Here is the starting design: a minibinder of 82 residues, mostly two helices joined by a short turn, with a great many arginines along both. Its target is a GIN-domain-containing protein from Polaribacter, annotated as an auto-transporter adhesin head, and the chain shown may be one domain of it. Every structure and every outcome in this talk is computed; the binding calls reflect how good the interface is predicted to be, and no experiment stands behind them.

The target chain reads: MKSLAYFLLIVAFFASITSCQENGIVFPVKQNIEGDFEVVIDGEVFLTNDVSFTVTNQEITITAIKTETNETLILKVDDFSNASFSLEGDENVASYSIEDSASIDIWTTLNATVSRGNIQFSEINFTNNTVSGTFSFIGRNENLGSSKAFSNGSFSNVPRN

The starting binder reads: DEEEMKKITIFTIYIQISIMRRIRRRISRLERIKRRVRRSGGNPRRRRYRIRRLERQIRRLRFRLRALAANAMLNIELLLDD

Folding the sequences together gives this model.
Amino acid sequence: MKSLAYFLLIVAFFASITSCQENGIVFPVKQNIEGDFEVVIDGEVFLTNDVSFTVTNQEITITAIKTETNETLILKVDDFSNASFSLEGDENVASYSIEDSASIDIWTTLNATVSRGNIQFSEINFTNNTVSGTFSFIGRNENLGSSKAFSNGSFSNVPRN
Amino acid sequence: DEEEMKKITIFTIYIQISIMRRIRRRISRLERIKRRVRRSGGNPRRRRYRIRRLERQIRRLRFRLRALAANAMLNIELLLDD
């Protein structure tokens, strides 16, 4: 169990760093739609258009990035046939990360024993391949012993990656 | 709890890898856009400005990618050095 998980992490890591060619995967030019992603983090606005979602085995992962500040927000839900997801346990998780040259700090709902928040989809558009919805949560950073409140979260017309 | 800390470390690595993949894809897209702008006609001063902006974005993303890779490797080593 551990050995297989570690092996998969190592393989994924090396695959992530080996792209040195221009001949990457060619994606369809249908990505004319730009999504909006915003949330208030402890009173400060996080707003970005650098947002997309992916689907694997009915799991939706929404990733929003602010490259200027090295901030990333990830919303992951399992089985998107539901419209509303409680953020407890390890299947429905929200995470916020900040990184610098030496470290990454993460505030997450991972392994919460009670609900730390909610993600709600208002639209899943199969014609445009976009998702929209709202969210809020309390993330914990166990290493720093701190929490952050993520309020009034929303994402609109987030395109599939 | 040691078991909980291992789960958090594995999740951290997952997050780092996910971000790296996203950054690689974005770099590839920006490189393609840069090639398209370089071949376009029109005002050469405006074209140079657009290319310089794209090059700054690509440099920032490559720096971020290198930093993430180094930190993810450290987390993997910590997990394996149990």

How does it sit? The model cannot say with confidence. It places the binder nowhere reliable on the target, so for now we know the side chains but not their partners. Each candidate below is built on the working design of its moment, and at first that is this one.

## Candidate 1: Lys34 to Arg, Arg35 to Glu

Swapping in Lys34 to Arg and Arg35 to Glu will leave the binder, by prediction, about as good a binder of the target as before. Both residues lie toward the end of helix 1. The first substitution keeps a positive charge; the second reverses one. Neither version has a dependable placement, so we cannot say what either side chain meets, and the contacts offer no explanation. The working design stays as it is.

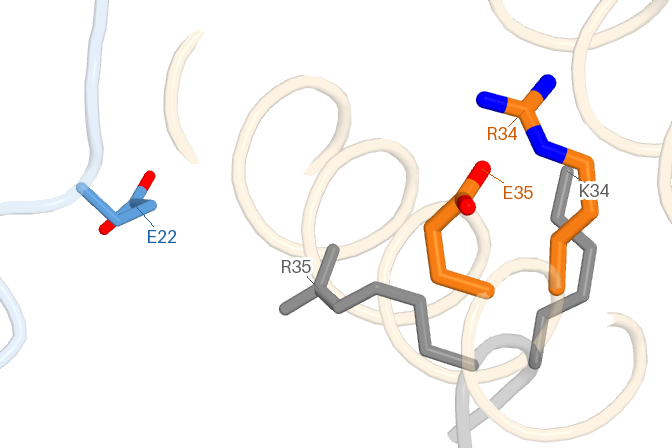
Close-up of Lys34 to Arg and Arg35 to Glu, with the old side chains in gray, the new ones in orange and the target's Glu22 in blue. Here and below, any dashes link polar atoms that lie close in one sampled model; the text goes by what most predictions agree on, which may be fewer bonds.

## Candidate 2: Tyr14 to Arg, Met20 to Glu

Bearing the Tyr14 to Arg and Met20 to Glu substitutions, the binder is predicted to bind the target less strongly. Both positions are in helix 1. An aromatic ring gives way to a positive charge, and a flexible, greasy side chain to a negative one. Losing two largely nonpolar groups may be what hurts, but with no trustworthy pose before or after, that is only a guess, and the two changes cannot be separated. Neither is kept.

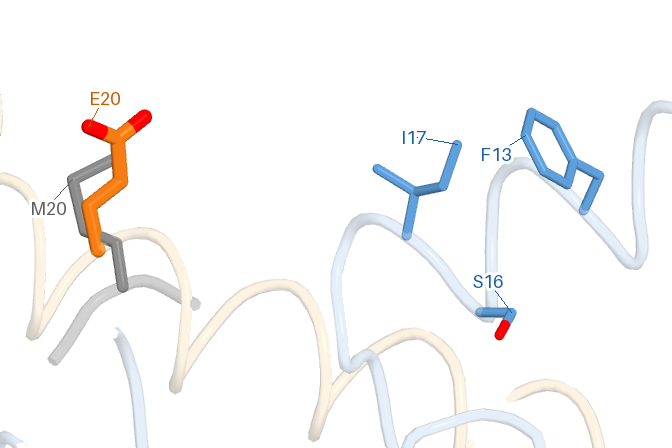
Close-up of Met20 to Glu, with the target's Phe13, Ser16 and Ile17.

## Candidate 3: Ile15 to Gln, Leu79 to Phe

It is Ile15 to Gln with Leu79 to Phe that is being evaluated, and the resulting binder is predicted to be a looser binder of the target than the working design. Ile15 is in helix 1, and glutamine replaces its hydrocarbon side chain with a polar amide. Leu79 is near the end of helix 2, where phenylalanine stays hydrophobic but is bulkier. The polar swap is perhaps the likelier problem, though the pair was only modelled together and no contacts are resolved. The working design stands.

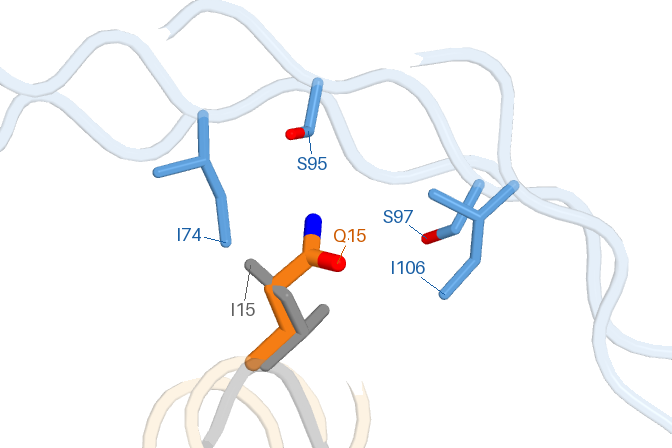
Close-up of Ile15 to Gln, with the target's Ile74, Ser95, Ser97 and Ile106.

## Candidate 4: Ile15 to Arg, Leu80 to Ile

Introduce Ile15 to Arg and Leu80 to Ile, and what you get is a predicted decline in binding. Position 15 is back, this time with a long, charged side chain in place of the isoleucine. Leu80, close to the end of helix 2, merely exchanges one branched hydrocarbon for another of the same size. Again a polar group at 15 coincides with a weaker prediction, and again it has company, so the blame stays shared. There is no reliable placement to consult, and neither substitution goes forward.

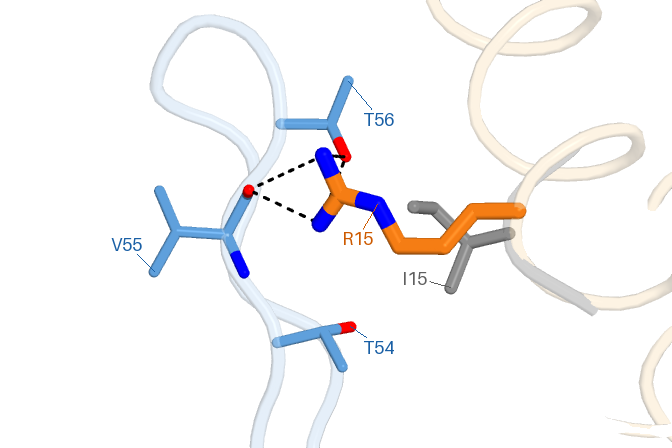
Close-up of Ile15 to Arg, the old binder laid onto the new pose, with the target's Thr54, Val55 and Thr56.

## Candidate 5: Arg53 to Gln

For Arg53 to Gln, the model expects binding to hold, near enough. This is a single substitution early in helix 2, trading a positive charge for a neutral amide. The binder has arginines to spare, so one fewer may simply not matter. No target partner for this position can be named with confidence in either version. The arginine stays in the working design.

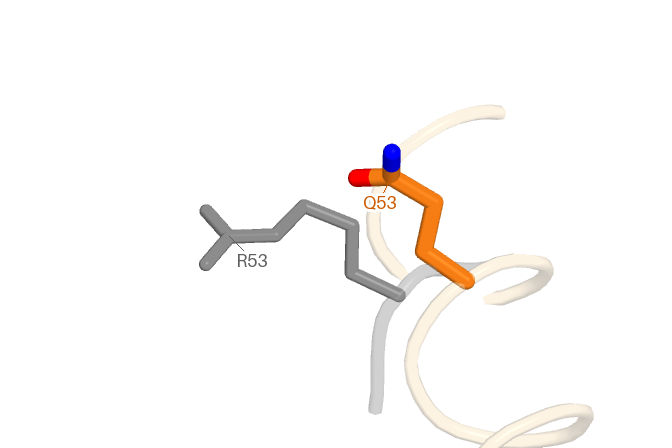
Close-up of Arg53 to Gln, where no target residue is close enough to be drawn.

## Candidate 6: Ala67 to Leu, Leu68 to Lys

Swapping in Ala67 to Leu and Leu68 to Lys will leave the binder a weaker binder of the target, the model predicts. These neighbors sit in the middle of helix 2. One grows from a methyl group to a full leucine; the other trades a hydrophobic side chain for a charged one. Either the added bulk or the added charge could be unwelcome, but the two arrive together and the pose is too uncertain to choose between them. Alanine and leucine remain.

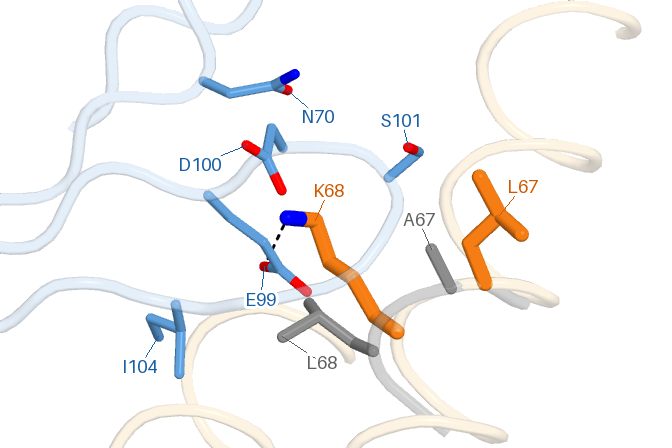
Close-up of Ala67 to Leu and Leu68 to Lys, with the target's Asn70, Glu99, Asp100, Ser101 and Ile104.

## Candidate 7: Arg50 to Ile, Phe63 to Glu, Asn71 to Met

Bearing the Arg50 to Ile, Phe63 to Glu and Asn71 to Met substitutions, the binder is predicted to bind the target more strongly. All three are in helix 2, and now the model commits to a placement. In it, Met71 lies against the target's Ala102 and Ser103, where a loop runs into a strand. Methionine is longer and greasier than asparagine, which probably suits that contact. Ile50 and Glu63 have no lasting partner on the target, so their share in the gain is unclear. All three enter the working design.

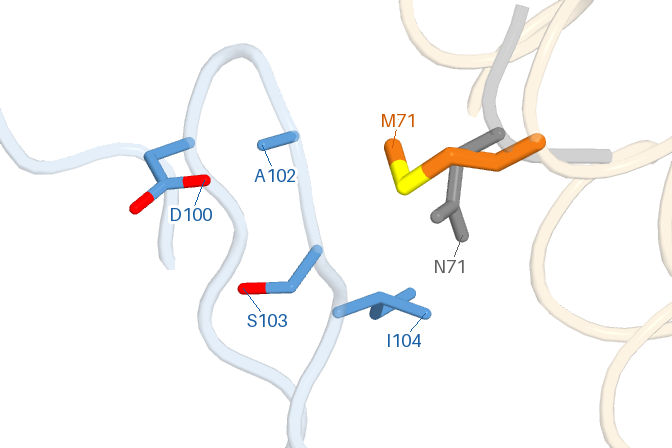
Close-up of Asn71 to Met, with the target's Asp100, Ala102, Ser103 and Ile104.

## Candidate 8: Phe11 to Glu, Ala67 to Glu

It is Phe11 to Glu with Ala67 to Glu that is being evaluated, and the resulting binder is predicted to be a far looser binder of the target than the working design. Phe11, in helix 1, had been resting on the target's Val93, Thr108 and Leu110, and Ala67, in helix 2, on Ser101. With two glutamates, the confident placement disappears. A negative charge is a poor replacement for a ring against valine and leucine, which likely contributes, though Ala67 changed too. Both substitutions are dropped.

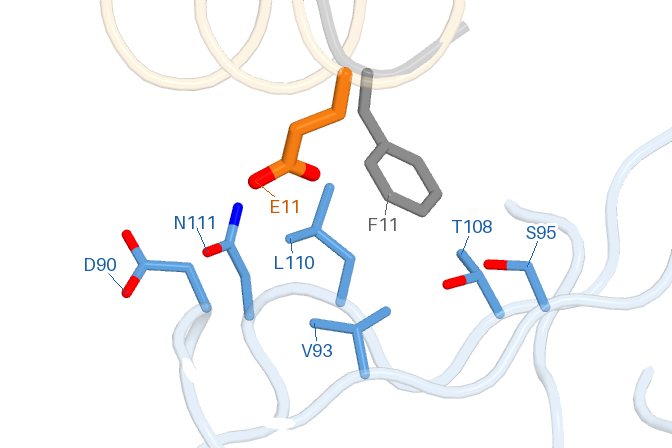
Close-up of Phe11 to Glu, the variant laid onto the earlier design's pose, with the target's Asp90, Val93, Ser95, Thr108, Leu110 and Asn111.

## Candidate 9: Phe11 to His, Met71 to Leu

Introduce Phe11 to His and Met71 to Leu, and what you get is a predicted decline in binding. Position 11 keeps an aromatic ring, but a smaller and more polar one. Position 71 stays hydrophobic, with a shorter, branched side chain in place of the methionine that touched Ala102 and Ser103. The placement is lost once more, so we cannot see which contacts fail. The shorter reach at 71 might matter, or the histidine might; this pair cannot tell us. Phe11 and Met71 stay.

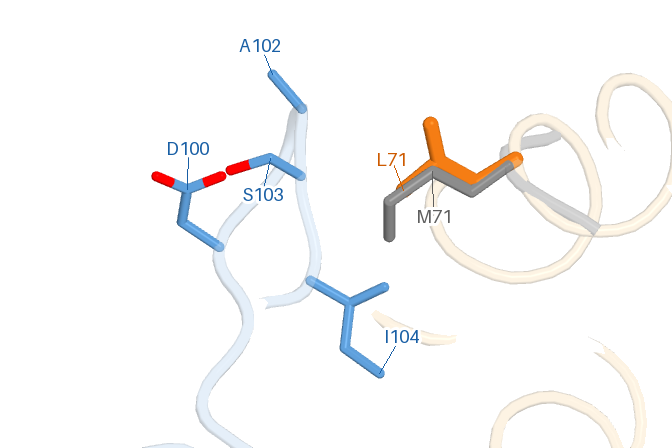
Close-up of Met71 to Leu, the variant laid onto the earlier design's pose, with the target's Asp100, Ala102, Ser103 and Ile104.

## Candidate 10: Ile19 to Thr, Ile33 to Gln

For Ile19 to Thr and Ile33 to Gln, the model expects binding to rise, and by a wide margin. Both are in helix 1. Ile19 had been lying against Thr72, on one of the target's strands; Thr19 forms a hydrogen bond with that same residue. A polar side chain facing a polar partner is a plausible source of the gain. Position 33 has no steady target contact either way, so its role is open. Elsewhere, Ile10 picks up Leu9 and Arg22 picks up Ser52, while Phe11 lets go of Thr108 and Gln16 of Ile104. The working design takes on both substitutions.

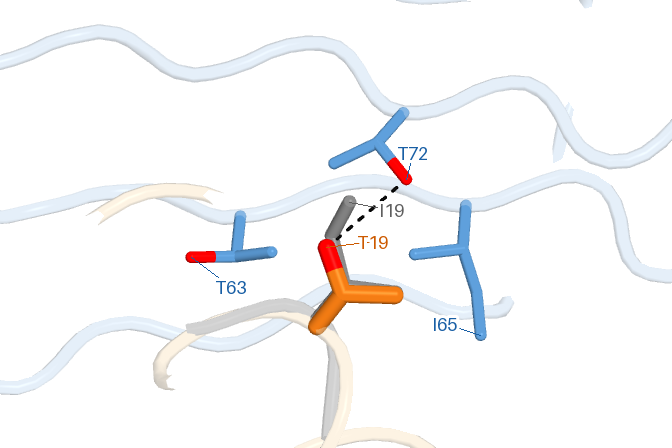
Close-up of Ile19 to Thr, the old binder laid onto the new pose, with the target's Thr63, Ile65 and Thr72.

## Candidate 11: Phe11 to His, Tyr14 to Phe

Swapping in Phe11 to His and Tyr14 to Phe will leave the binder a stronger binder of the target, by the model's reckoning. His11 holds the contacts Phe11 had with Val93, Ser95 and Leu110, and adds a hydrogen bond to Ser95. Phe14, without the tyrosine's hydroxyl, keeps Thr61 and Lys76 and gains Ile74. The new hydrogen bond is an attractive explanation, but the more hydrophobic ring at 14 may help as well. Note that histidine at 11 was also in a candidate that fell short, with a different partner and an earlier background. Here both substitutions are carried forward.

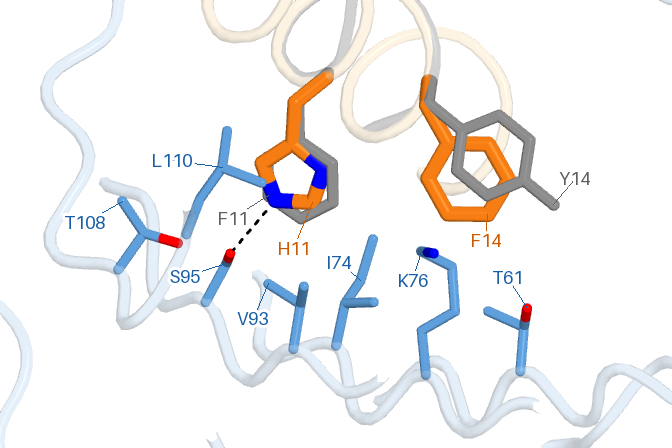
Close-up of Phe11 to His and Tyr14 to Phe, with the target's Thr61, Ile74, Lys76, Val93, Ser95, Thr108 and Leu110.

## Candidate 12: Arg35 to Gln, Arg64 to His

Bearing the Arg35 to Gln and Arg64 to His substitutions, the binder is predicted to bind the target far less strongly. Arg35, in helix 1, had a salt bridge with the target's Glu22. Arg64, in helix 2, had one with Glu99, plus a hydrogen bond to Asn70. Neither survives in a confident placement. Glutamine carries no charge and histidine is usually neutral, so lost charge pairing is the likely trouble, without saying which arginine counts for more. Both arginines stay.

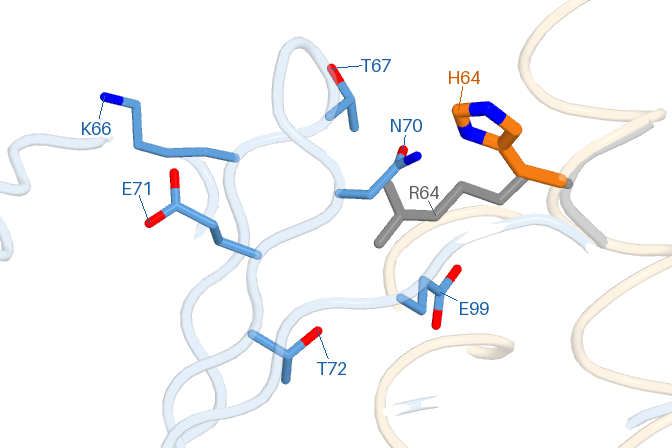
Close-up of Arg64 to His, the variant laid onto the earlier design's pose, with the target's Lys66, Thr67, Asn70, Glu71, Thr72 and Glu99.

## Candidate 13: Arg24 to Glu, Ala69 to Val, Leu79 to Tyr

It is Arg24 to Glu, Ala69 to Val and Leu79 to Tyr that are being evaluated, and the resulting binder is predicted to be a looser binder of the target than the working design. In helix 1, Arg24 had hydrogen-bonded to the backbone of the target's Ser16; Glu24 only lies against Ile17. In helix 2, Leu79 had covered Tyr6, and Tyr79 finds no steady contact. Ala69 had just a marginal touch on Phe13, which valine does not keep. Nearby, Ala67, Leu68 and Met71 lose contacts with Ser101, Glu99 and Ala102. The damage is spread too widely to pin on one change, and none is kept.

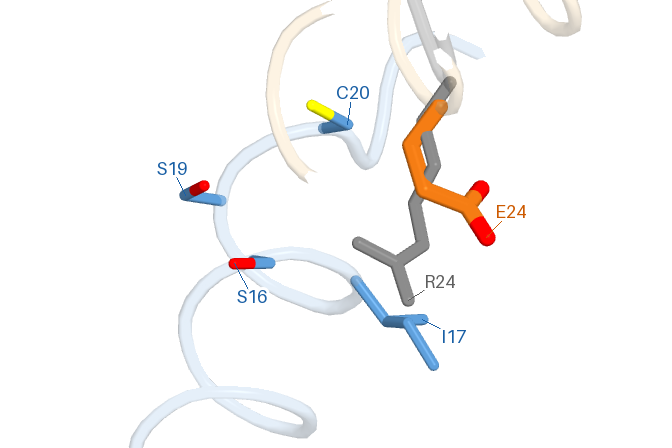
Close-up of Arg24 to Glu, with the target's Ser16, Ile17, Ser19 and Cys20.

## Candidate 14: Ile8 to Met

Introduce Ile8 to Met and what you get is a predicted improvement in binding. This one stands alone, so the credit is its own. Ile8, near the start of helix 1, had only a glancing contact with Leu110 and Asn111. Met8 settles against Ile106, Thr108 and Leu110, and its longer hydrophobic side chain probably explains the better coverage. Farther along the helix, Arg25 gains a contact with the target's Asn161. Met8 joins the working design.

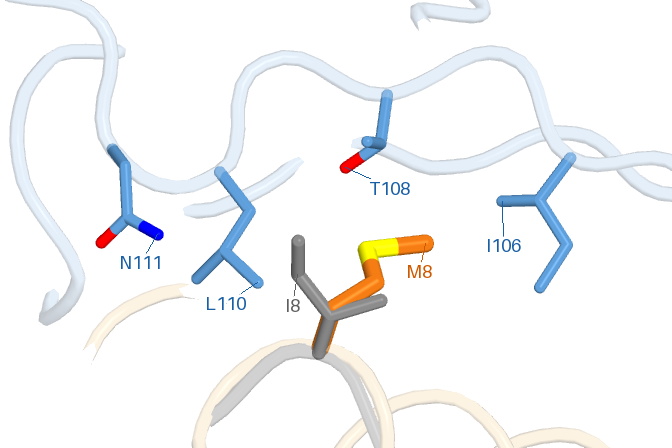
Close-up of Ile8 to Met, with the target's Ile106, Thr108, Leu110 and Asn111.

## Candidate 15: Lys7 to Ile, Ala69 to Leu, Leu80 to Val

For Lys7 to Ile, Ala69 to Leu and Leu80 to Val, the model expects binding to fall, and steeply. Lys7, in helix 1, had a salt bridge with the target's Asp90, which isoleucine cannot form. In helix 2, Ala69 had been against Phe13 and Leu80 against Tyr6; leucine is larger than the first, valine smaller than the second. No confident placement remains. The missing charge pair is one reasonable suspect among three. The working design keeps all three original residues.

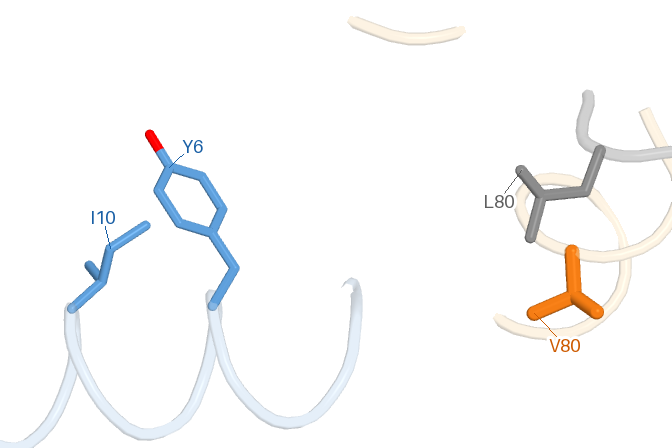
Close-up of Leu80 to Val, with the target's Tyr6 and Ile10.

## Candidate 16: Lys34 to Arg

Swapping in Lys34 to Arg will leave the binder, the model predicts, about as good a binder of the target as it was. We met this substitution at the outset with a partner; here it is alone, on a design with a confident placement. Neither lysine nor arginine at 34 has a steady target contact, and both are positively charged, so little change is unsurprising. Lysine stays.

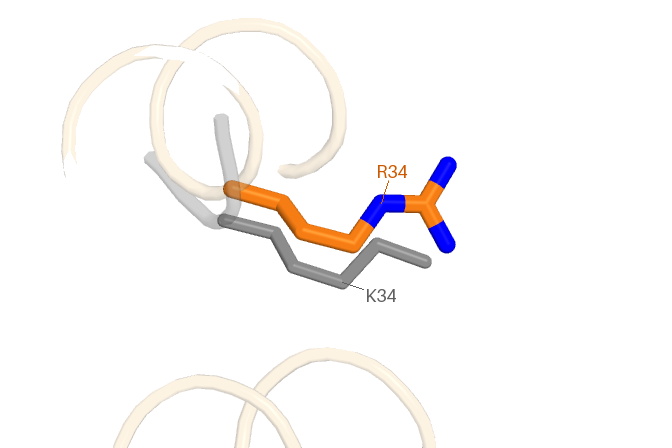
Close-up of Lys34 to Arg, where no target residue is close enough to be drawn.

## Candidate 17: Ile15 to Val, Ser18 to Asn

Bearing the Ile15 to Val and Ser18 to Asn substitutions, the binder is predicted to bind the target with roughly unchanged strength. Ile15 had touched Thr72, Ile74 and Ile106; the shorter valine keeps only Ile74. Position 18 stays against Thr63 with either side chain, and Phe14 loses its contact with Ile74. Fewer contacts, then, yet about the same prediction, and the contacts do not explain why. The working design keeps Ile15 and Ser18.

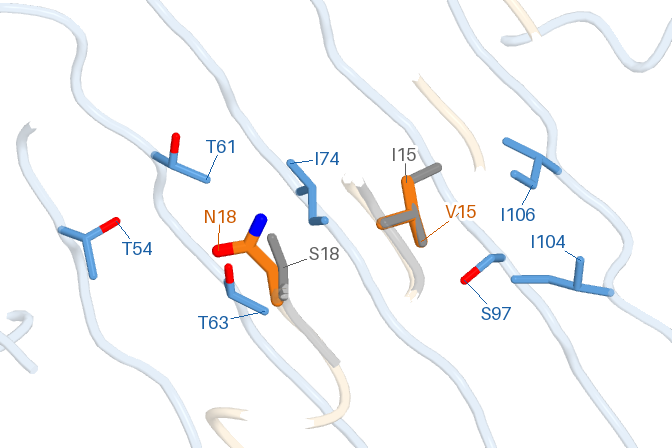
Close-up of Ile15 to Val and Ser18 to Asn, with the target's Thr54, Thr61, Thr63, Ile74, Ser97, Ile104 and Ile106.

## Where the design ends up

The overall best is the working design as it stood after Ile8 to Met. It carries eight substitutions: Ile8 to Met, Phe11 to His, Tyr14 to Phe, Ile19 to Thr, Ile33 to Gln, Arg50 to Ile, Phe63 to Glu and Asn71 to Met. Its interface is now modelled with confidence, and it is predicted to bind far better than the starting design.

The final binder reads: DEEEMKKMTIHTIFIQISTMRRIRRRISRLERQKRRVRRSGGNPRRRRYIIRRLERQIRRLRERLRALAAMAMLNIELLLDD

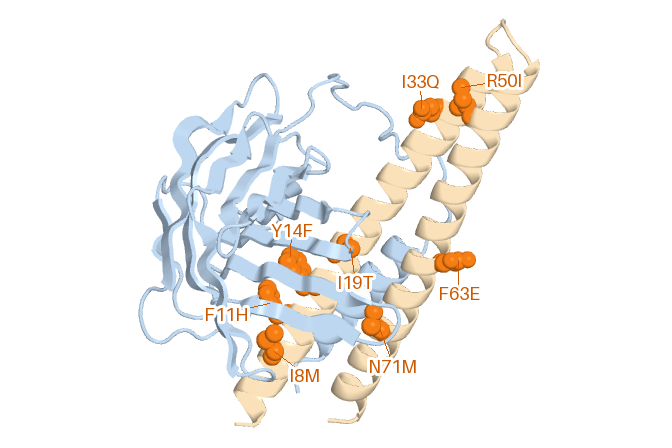
The whole final complex, with the target in pale blue, the binder in pale orange and the side chains that differ from the start as orange spheres.

## What this target wants from a binder

The predictions favor a helix 1 that lays mixed chemistry across the target's strands. Position 8 wants a long hydrophobic side chain, and methionine there is the clearest lesson, since it was tested alone. Position 14 appears to suit a phenylalanine, and 15 a hydrocarbon: valine was tolerated, while glutamine and arginine appeared only in weaker pairs. Threonine at 19 and histidine at 11 each match a polar partner, though both gains came in company, and histidine did not help in every setting.

Around these, the predictions favor positive charge facing the target's acids: Lys7 toward Asp90, Arg22 and Arg26 toward Asp50, Arg32 toward Glu22, and Arg64 toward Glu99. Removing Lys7 or Arg64 coincided with steep predicted losses, always alongside other changes. Position 35 is less settled, because its glutamate version held level before there was a pose to judge by. Position 34 takes lysine or arginine equally.

On helix 2, small alanines at 67, 69 and 72, methionines at 71 and 73, Ile76, and leucines at 79 and 80 line the contact with the target's first helix and the Ser101 to Ser103 stretch. Every replacement tried at 67, 69, 79 and 80 sat in a weaker candidate, but never alone, so treat these as positions to change cautiously, one at a time. What to avoid, on this evidence, is a negative charge where the target offers a hydrophobic surface, and the loss of a positive charge that already has an acidic partner.